Designing a minibinder for the Palleronia Hpt domain protein

The target is an Hpt domain protein from Palleronia: MIDDTPLIDMQRLAEMRDDFGAEILPELHALFVSEAAVLVERIGAEDGADLVPLVHTLKGSAQTMGMARLVLVCKQAETALHEGRKTDPAMIAHLVEQSADAFAGECGCQIRNSDKIGSAVMSR

The starting binder is: MNMFELVDESAKEFKEILRRLFPGQFSEEVFDEAVEEFREVMRDFVEEEREKVSEEELRKRYKEFKKEARAYYFLKLMKRLRENLN

Backbone model:
Amino acid sequence: MIDDTPLIDMQRLAEMRDDFGAEILPELHALFVSEAAVLVERIGAEDGADLVPLVHTLKGSAQTMGMARLVLVCKQAETALHEGRKTDPAMIAHLVEQSADAFAGECGCQIRNSDKIGSAVMSR
Amino acid sequence: MNMFELVDESAKEFKEILRRLFPGQFSEEVFDEAVEEFREVMRDFVEEEREKVSEEELRKRYKEFKKEARAYYFLKLMKRLRENLN
Repeated sequence: MIDDTPLIDMQRLAEMRDDFGAEILPELHALFVSEAAVLVERIGAEDGADLVPLVHTLKGSAQTMGMARLVLVCKQAETALHEGRKTDPAMIAHLVEQSADAFAGECGCQIRNSDKIGSAVMSR
Repeated sequence: MNMFELVDESAKEFKEILRRLFPGQFSEEVFDEAVEEFREVMRDFVEEEREKVSEEELRKRYKEFKKEARAYYFLKLMKRLRENLN
């Protein structure tokens, strides 16, 4: 199942482009990268039940970003933790990096101007 | 459908988008707050722009502004998840 699950759900990305405009994708990537760096560091530093909220947060962010494989791995990690089993923080960190890289590849060359998202909204 | 009915439908649509994109991550109250702010912004847009352009042009501008407004409130919620890490 994990091996058959794509890194990125392309239908979700298409929906995001349609709902929000293509410029949303680079901004989401930047937000995910900064958030995931914090989560991965904390996941590597925590043990046992203290990992549950961190993995849950990572799963939620992955779901929003359409990172389908990462969502599946986070679900499996949550199950393992609830059953008192260990997770593999290094594997999670690697998959986060793979997922972020794949997402960036699908953004294309969105070069700039994510600072402009919502500017018309703010002026109103 | 008149423009203000369209605003109400846009708000319903946006709430369903948020539910789909943030499953289990926020209460319905948080979604309702974002959607209500979105609705007010869209209503203000219609009120301001309908005095400046034809209804045909207004509907074109509305469609594009709706995407911008959705993006704005969606990103605010994304940033709010990030704040919960601190």

Every structure and binding outcome here is computed, and none has been measured.

How does E49P/A71G/F74S change the starting binder's hold on the target? It sharply erodes predicted binding. In binder helix 3, F74 lies against target F20, I24, L28 and T64, whereas serine reaches only F20, and glycine at 71 barely grazes F20. In helix 2, proline gives up E49's salt bridge to target R124. Lost hydrophobic contact and less stable helices could both contribute, and the starting design remains the running best.

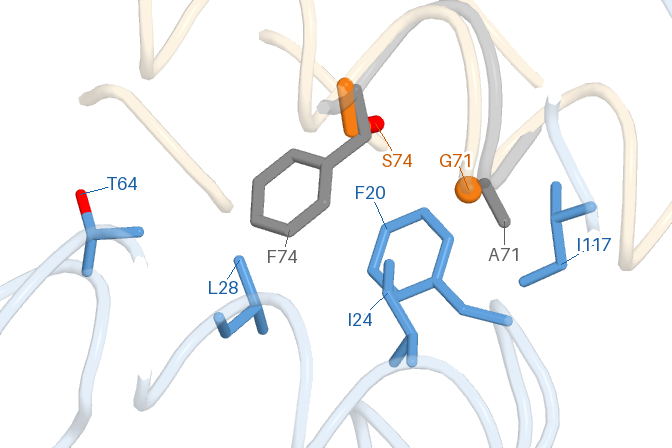
Binder edits F74S and A71G near target F20, I24, L28 and T64, with old side chains in gray, new ones in orange and target residues in blue. The close-ups each come from a single predicted structure, whose polar contacts are dashed; the description keeps to bonds found in a majority of the models.

Does L81K weaken the interaction? No, the predicted interaction tightens. L81, in binder helix 3, has no lasting contact with the target, but lysine forms a salt bridge with target E35 and a hydrogen bond with S61. A long, positively charged side chain seems to suit this polar patch. The mutant becomes the running best.

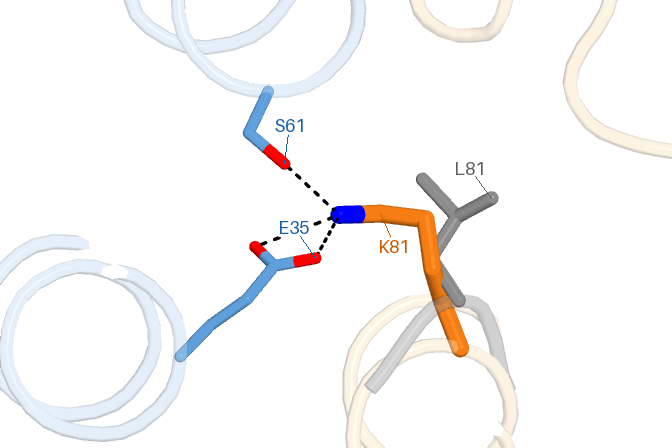
Binder edit L81K with target E35 and S61.

With K67A added, does the binder attach better than before? No, it is predicted to attach less well. K67 in helix 3 rests against target F20 and G21, while alanine keeps only F20. The lysine's long carbon stem probably provides useful coverage, and K67 stays.

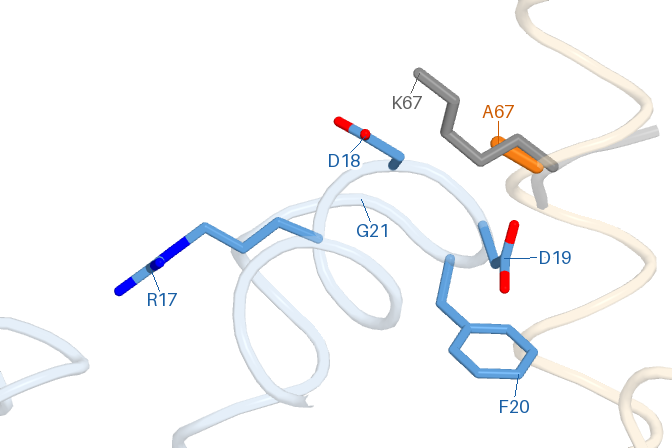
Binder edit K67A beside the target stretch from R17 to G21.

Is F31K/E33K/R70F affinity-enhancing, affinity-reducing or affinity-neutral? It is roughly neutral in the prediction. Binder positions 31 and 33, in helix 2, make no steady target contact before or after. In helix 3, R70 touches target D19 and F20 and hydrogen-bonds to the D19 backbone, while phenylalanine keeps only the F20 contact. The running best is unchanged.

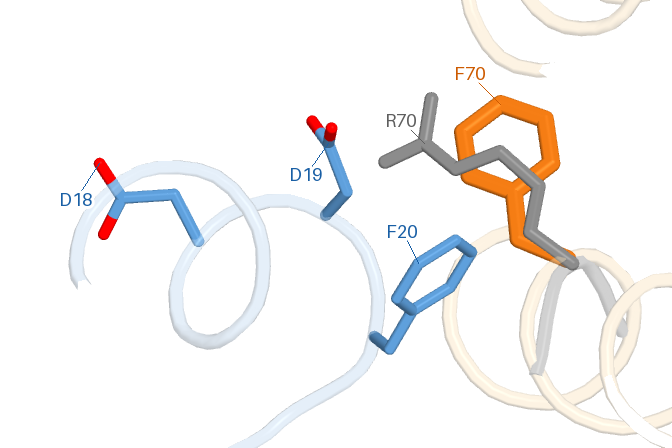
Binder edit R70F, from the triple mutant, with target D18, D19 and F20.

Is the binder weaker or stronger with R70F alone? Neither, by the prediction. The hydrogen bond to target D19 again disappears, and binder E13 again sits near that like-charged aspartate. Ring packing against target F20 may offset these costs, or they may simply be small. The edit is not kept here.

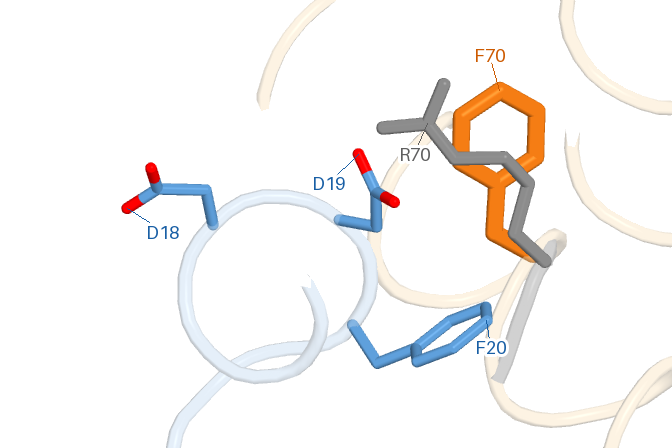
Binder edit R70F on its own, with target D18, D19 and F20.

What does R20E do to binding? It leaves predicted binding about as it is. In the running best, R20 of binder helix 1 only brushes target R12. Glutamate brings a negative charge close to target E15, yet without an evident penalty, which suggests a tolerant position. R20 stays.

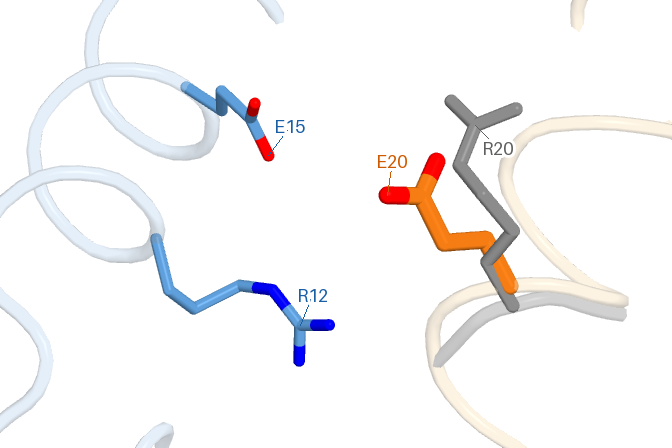
Binder edit R20E with target R12 and E15.

Does F22L/V30I/R70F loosen the binder's grip? No, the modelled interaction tightens. In the binder loop after helix 1, F22 only grazes target T64, while leucine settles against it. Position 30 in helix 2 remains out of contact, and F70 lies on target F20. Binder Y73 also gains target V121 and M78 trades L31 for T64, though F74 loses I24 and T64. Since R70F was neutral alone, a better fit at 22 is a plausible cause, but no mutant isolates it. All three edits join L81K in the running best.

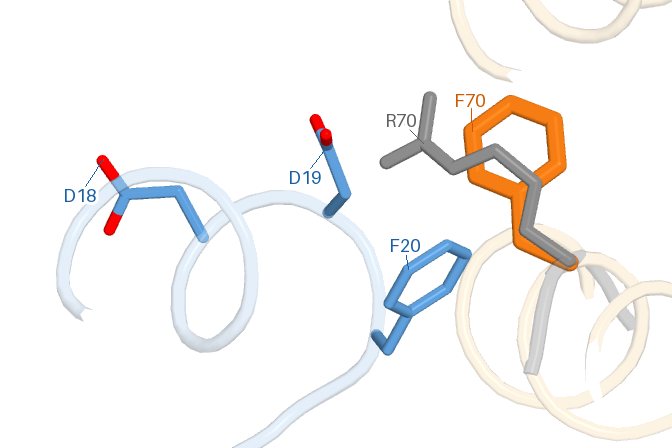
Binder edit R70F, made alongside F22L and V30I, with target D18, D19 and F20.

Does the binder attach better after L21F/D44L/A71I? No, it is predicted to attach far less well. At the end of binder helix 1, phenylalanine keeps L21's contacts and adds target E15, M16 and D19. Isoleucine at 71 adds target E23 and I24, while position 44 in helix 2 loses its faint touch on R124. Meanwhile, binder F45 and F65 lose target R124, and F65 also loses V121. The added bulk may shift the binder away from the target's C-terminal end. None of these edits is kept.

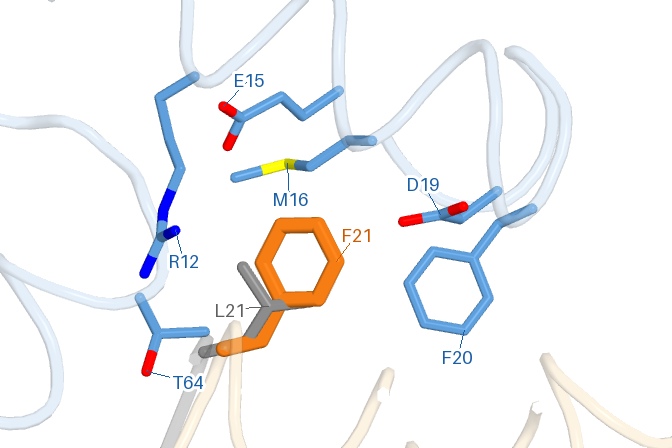
Binder edit L21F with target R12, E15, M16, D19, F20 and T64.

Would you class E68M as enhancing, reducing or neutral for affinity? It strongly reduces predicted affinity. E68 in binder helix 3 only skims target G118 through V121, and with methionine the binder has no reliably modelled placement. Such light contacts do not explain so large a loss. E68 stays.

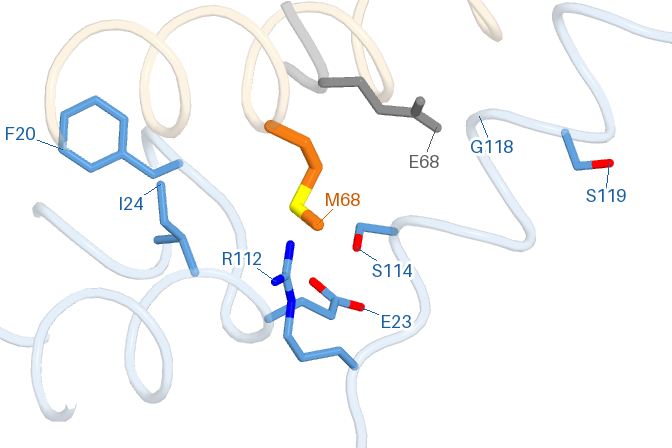
Binder edit E68M with nearby target residues, including F20, I24, G118 and S119.

Is binding weaker or stronger with L75A? Neither, as far as the prediction shows. L75 in binder helix 3 nestles against target I24, E27, L28 and I117, whereas alanine scarcely reaches E27. The contacts do not explain this tolerance, a reminder that a well-packed residue can be dispensable. The running best retains L75.

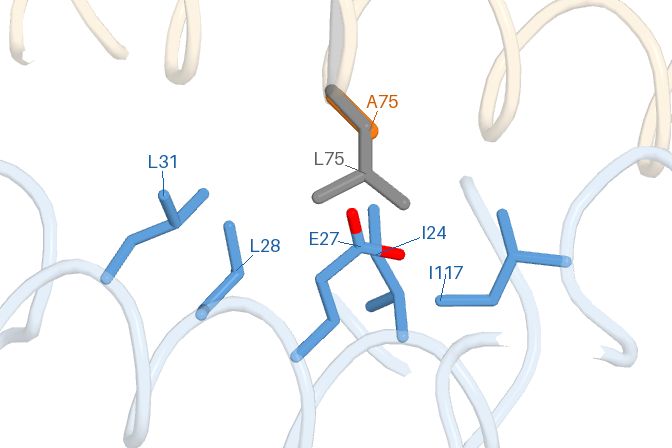
Binder edit L75A with target I24, E27, L28, L31 and I117.

How does E48D/F74V/R82M affect binding? It severely erodes predicted binding, and the binder adopts a different pose. Binder E48 had a salt bridge to target R124, F74 covered F20 and L28, and R82 in helix 3 touched S34 and E35, hydrogen-bonding to S34. None of the replacements holds a steady contact. With the whole binder moved, no single edit can be blamed, and all are dropped.

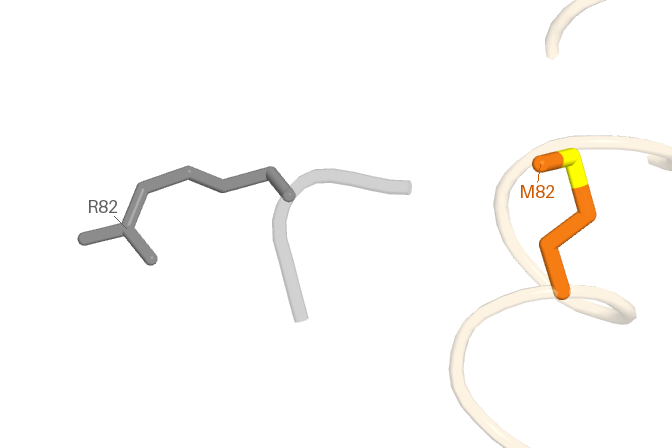
Binder edit R82M, with the old binder laid onto the new pose and no target residue near enough to draw.

Does Q25L/E68Q/F74Y weaken the interaction? Yes, it greatly weakens the predicted interaction. Q25 in the binder loop hydrogen-bonds to target T64 and the G60 backbone, which leucine's side chain cannot do. Binder L21 also loses its backbone hydrogen bond to T64. Glutamine at 68 still only skims the target. Tyrosine at 74 keeps target F20 and L28 but may place its hydroxyl in an unsuitably greasy spot. These effects cannot be separated, and the running best stands.

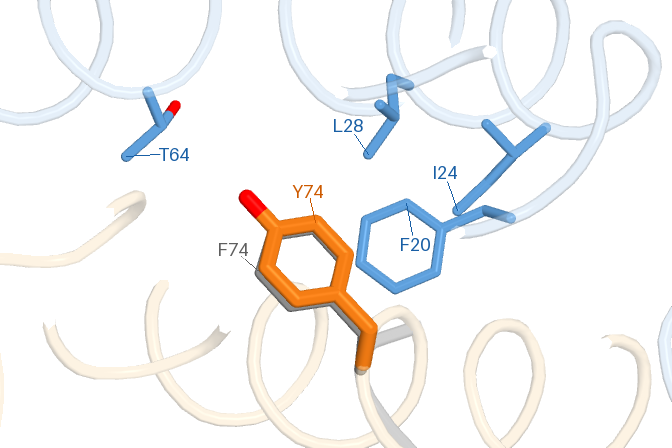
Binder edit F74Y with target F20, I24, L28 and T64.

After I17L/R20H/E68Q, does the binder attach any better? No, it is expected to attach about as before. In binder helix 1, leucine covers target D19 and F20 just as I17 does. R20, which in the current running best forms salt bridges with target E15 and D19, gives way to a histidine hydrogen-bonded to E15. E68Q is tolerated in this company, so a negative charge at 68 seems inessential, and Q25L or F74Y looks likelier to explain the previous loss. These edits are not carried forward.

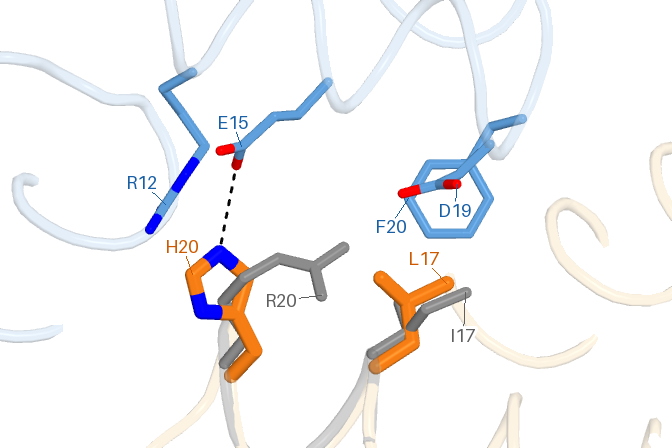
Binder edits I17L and R20H with target R12, E15, D19 and F20.

Is A71V affinity-enhancing, affinity-reducing or affinity-neutral? It is strongly affinity-reducing in the prediction. Valine keeps alanine's contact with target F20 and adds I24, but binder F65, Y73 and L75 lose target A120, V121 and I117 respectively. As with isoleucine, a branched side chain here may wedge helix 3 away from the target's C-terminal region. The mutant containing glycine also fared badly, though with other edits present. A71 stays.

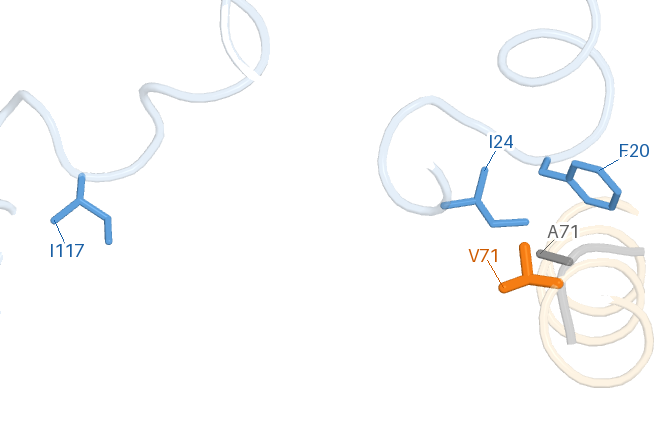
Binder edit A71V with target F20, I24 and I117.

Does Q25E make the binder weaker or stronger? Neither, according to the prediction. Glutamate loses the hydrogen bonds to target G60 and T64 and only brushes G60 and S61, while binder L22 slips off T64. Those bonds therefore seem dispensable, and their loss alone is unlikely to explain the result for the mutant containing Q25L. The running best keeps Q25.

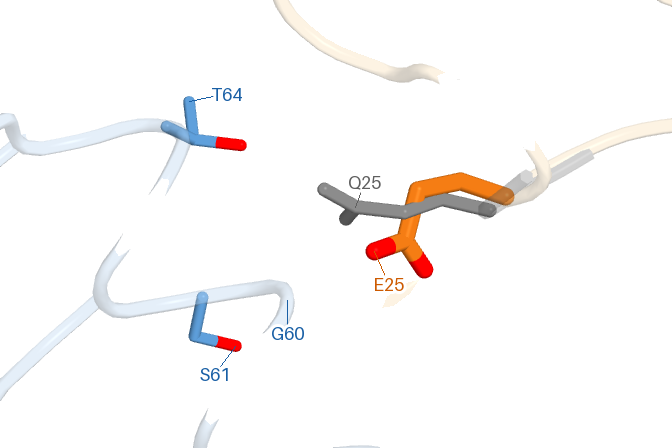
Binder edit Q25E with target G60, S61 and T64.

What happens to binding with L21N/K81Q/R82S? Predicted binding declines. Asparagine at binder position 21 gains hydrogen bonds to target R12 and D19 but loses the backbone bond to T64. Glutamine at 81 still hydrogen-bonds to target E35 and S61 but cannot form a salt bridge, and serine at 82 no longer reaches S34. The new bonds apparently fail to make up for these losses, and the edits are dropped.

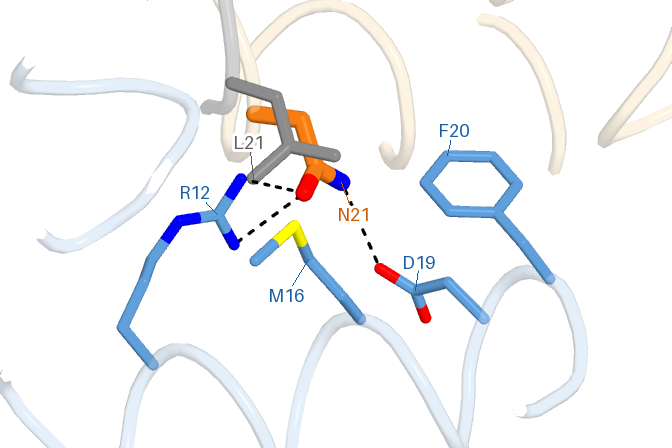
Binder edit L21N with target R12, M16, D19 and F20.

The best design overall carries F22L/V30I/R70F/L81K. It is predicted to bind far better than the starting binder, with a confidently modelled interface.

Its sequence is: MNMFELVDESAKEFKEILRRLLPGQFSEEIFDEAVEEFREVMRDFVEEEREKVSEEELRKRYKEFKKEAFAYYFLKLMKRKRENLN

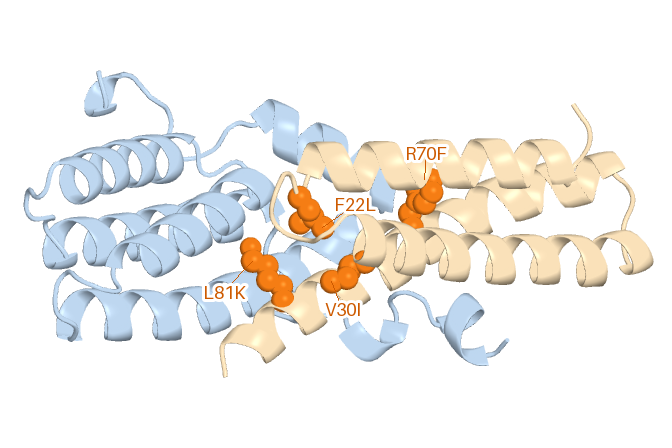
The whole final complex, with the target in pale blue, the binder in pale orange and the side chains that differ from the start as orange spheres.

The predictions favor a binder that surrounds target F20 with close-fitting, largely nonpolar contacts, supplied here by binder I17, L21, K67, F70, A71 and F74. Single edits support a long side chain at binder position 67, a small alanine at 71, and a lysine at 81 to meet target E35 and S61. Evidence from combined edits, which is less certain, favors leucine at 22 against target T64, phenylalanine at 74 against F20 and L28, and keeping L21 and R82.

The predictions also favor preserving the contacts with the target's C-terminal end, where binder F45, F65, Y72 and Y73 pack and E48 pairs with target R124. Binder positions 20, 25, 70 and 75 tolerate at least some substitutions. They disfavor branched bulk at 71, methionine at 68 and alanine at 67, and they caution against gaining contacts around target F20 at the expense of those near V121.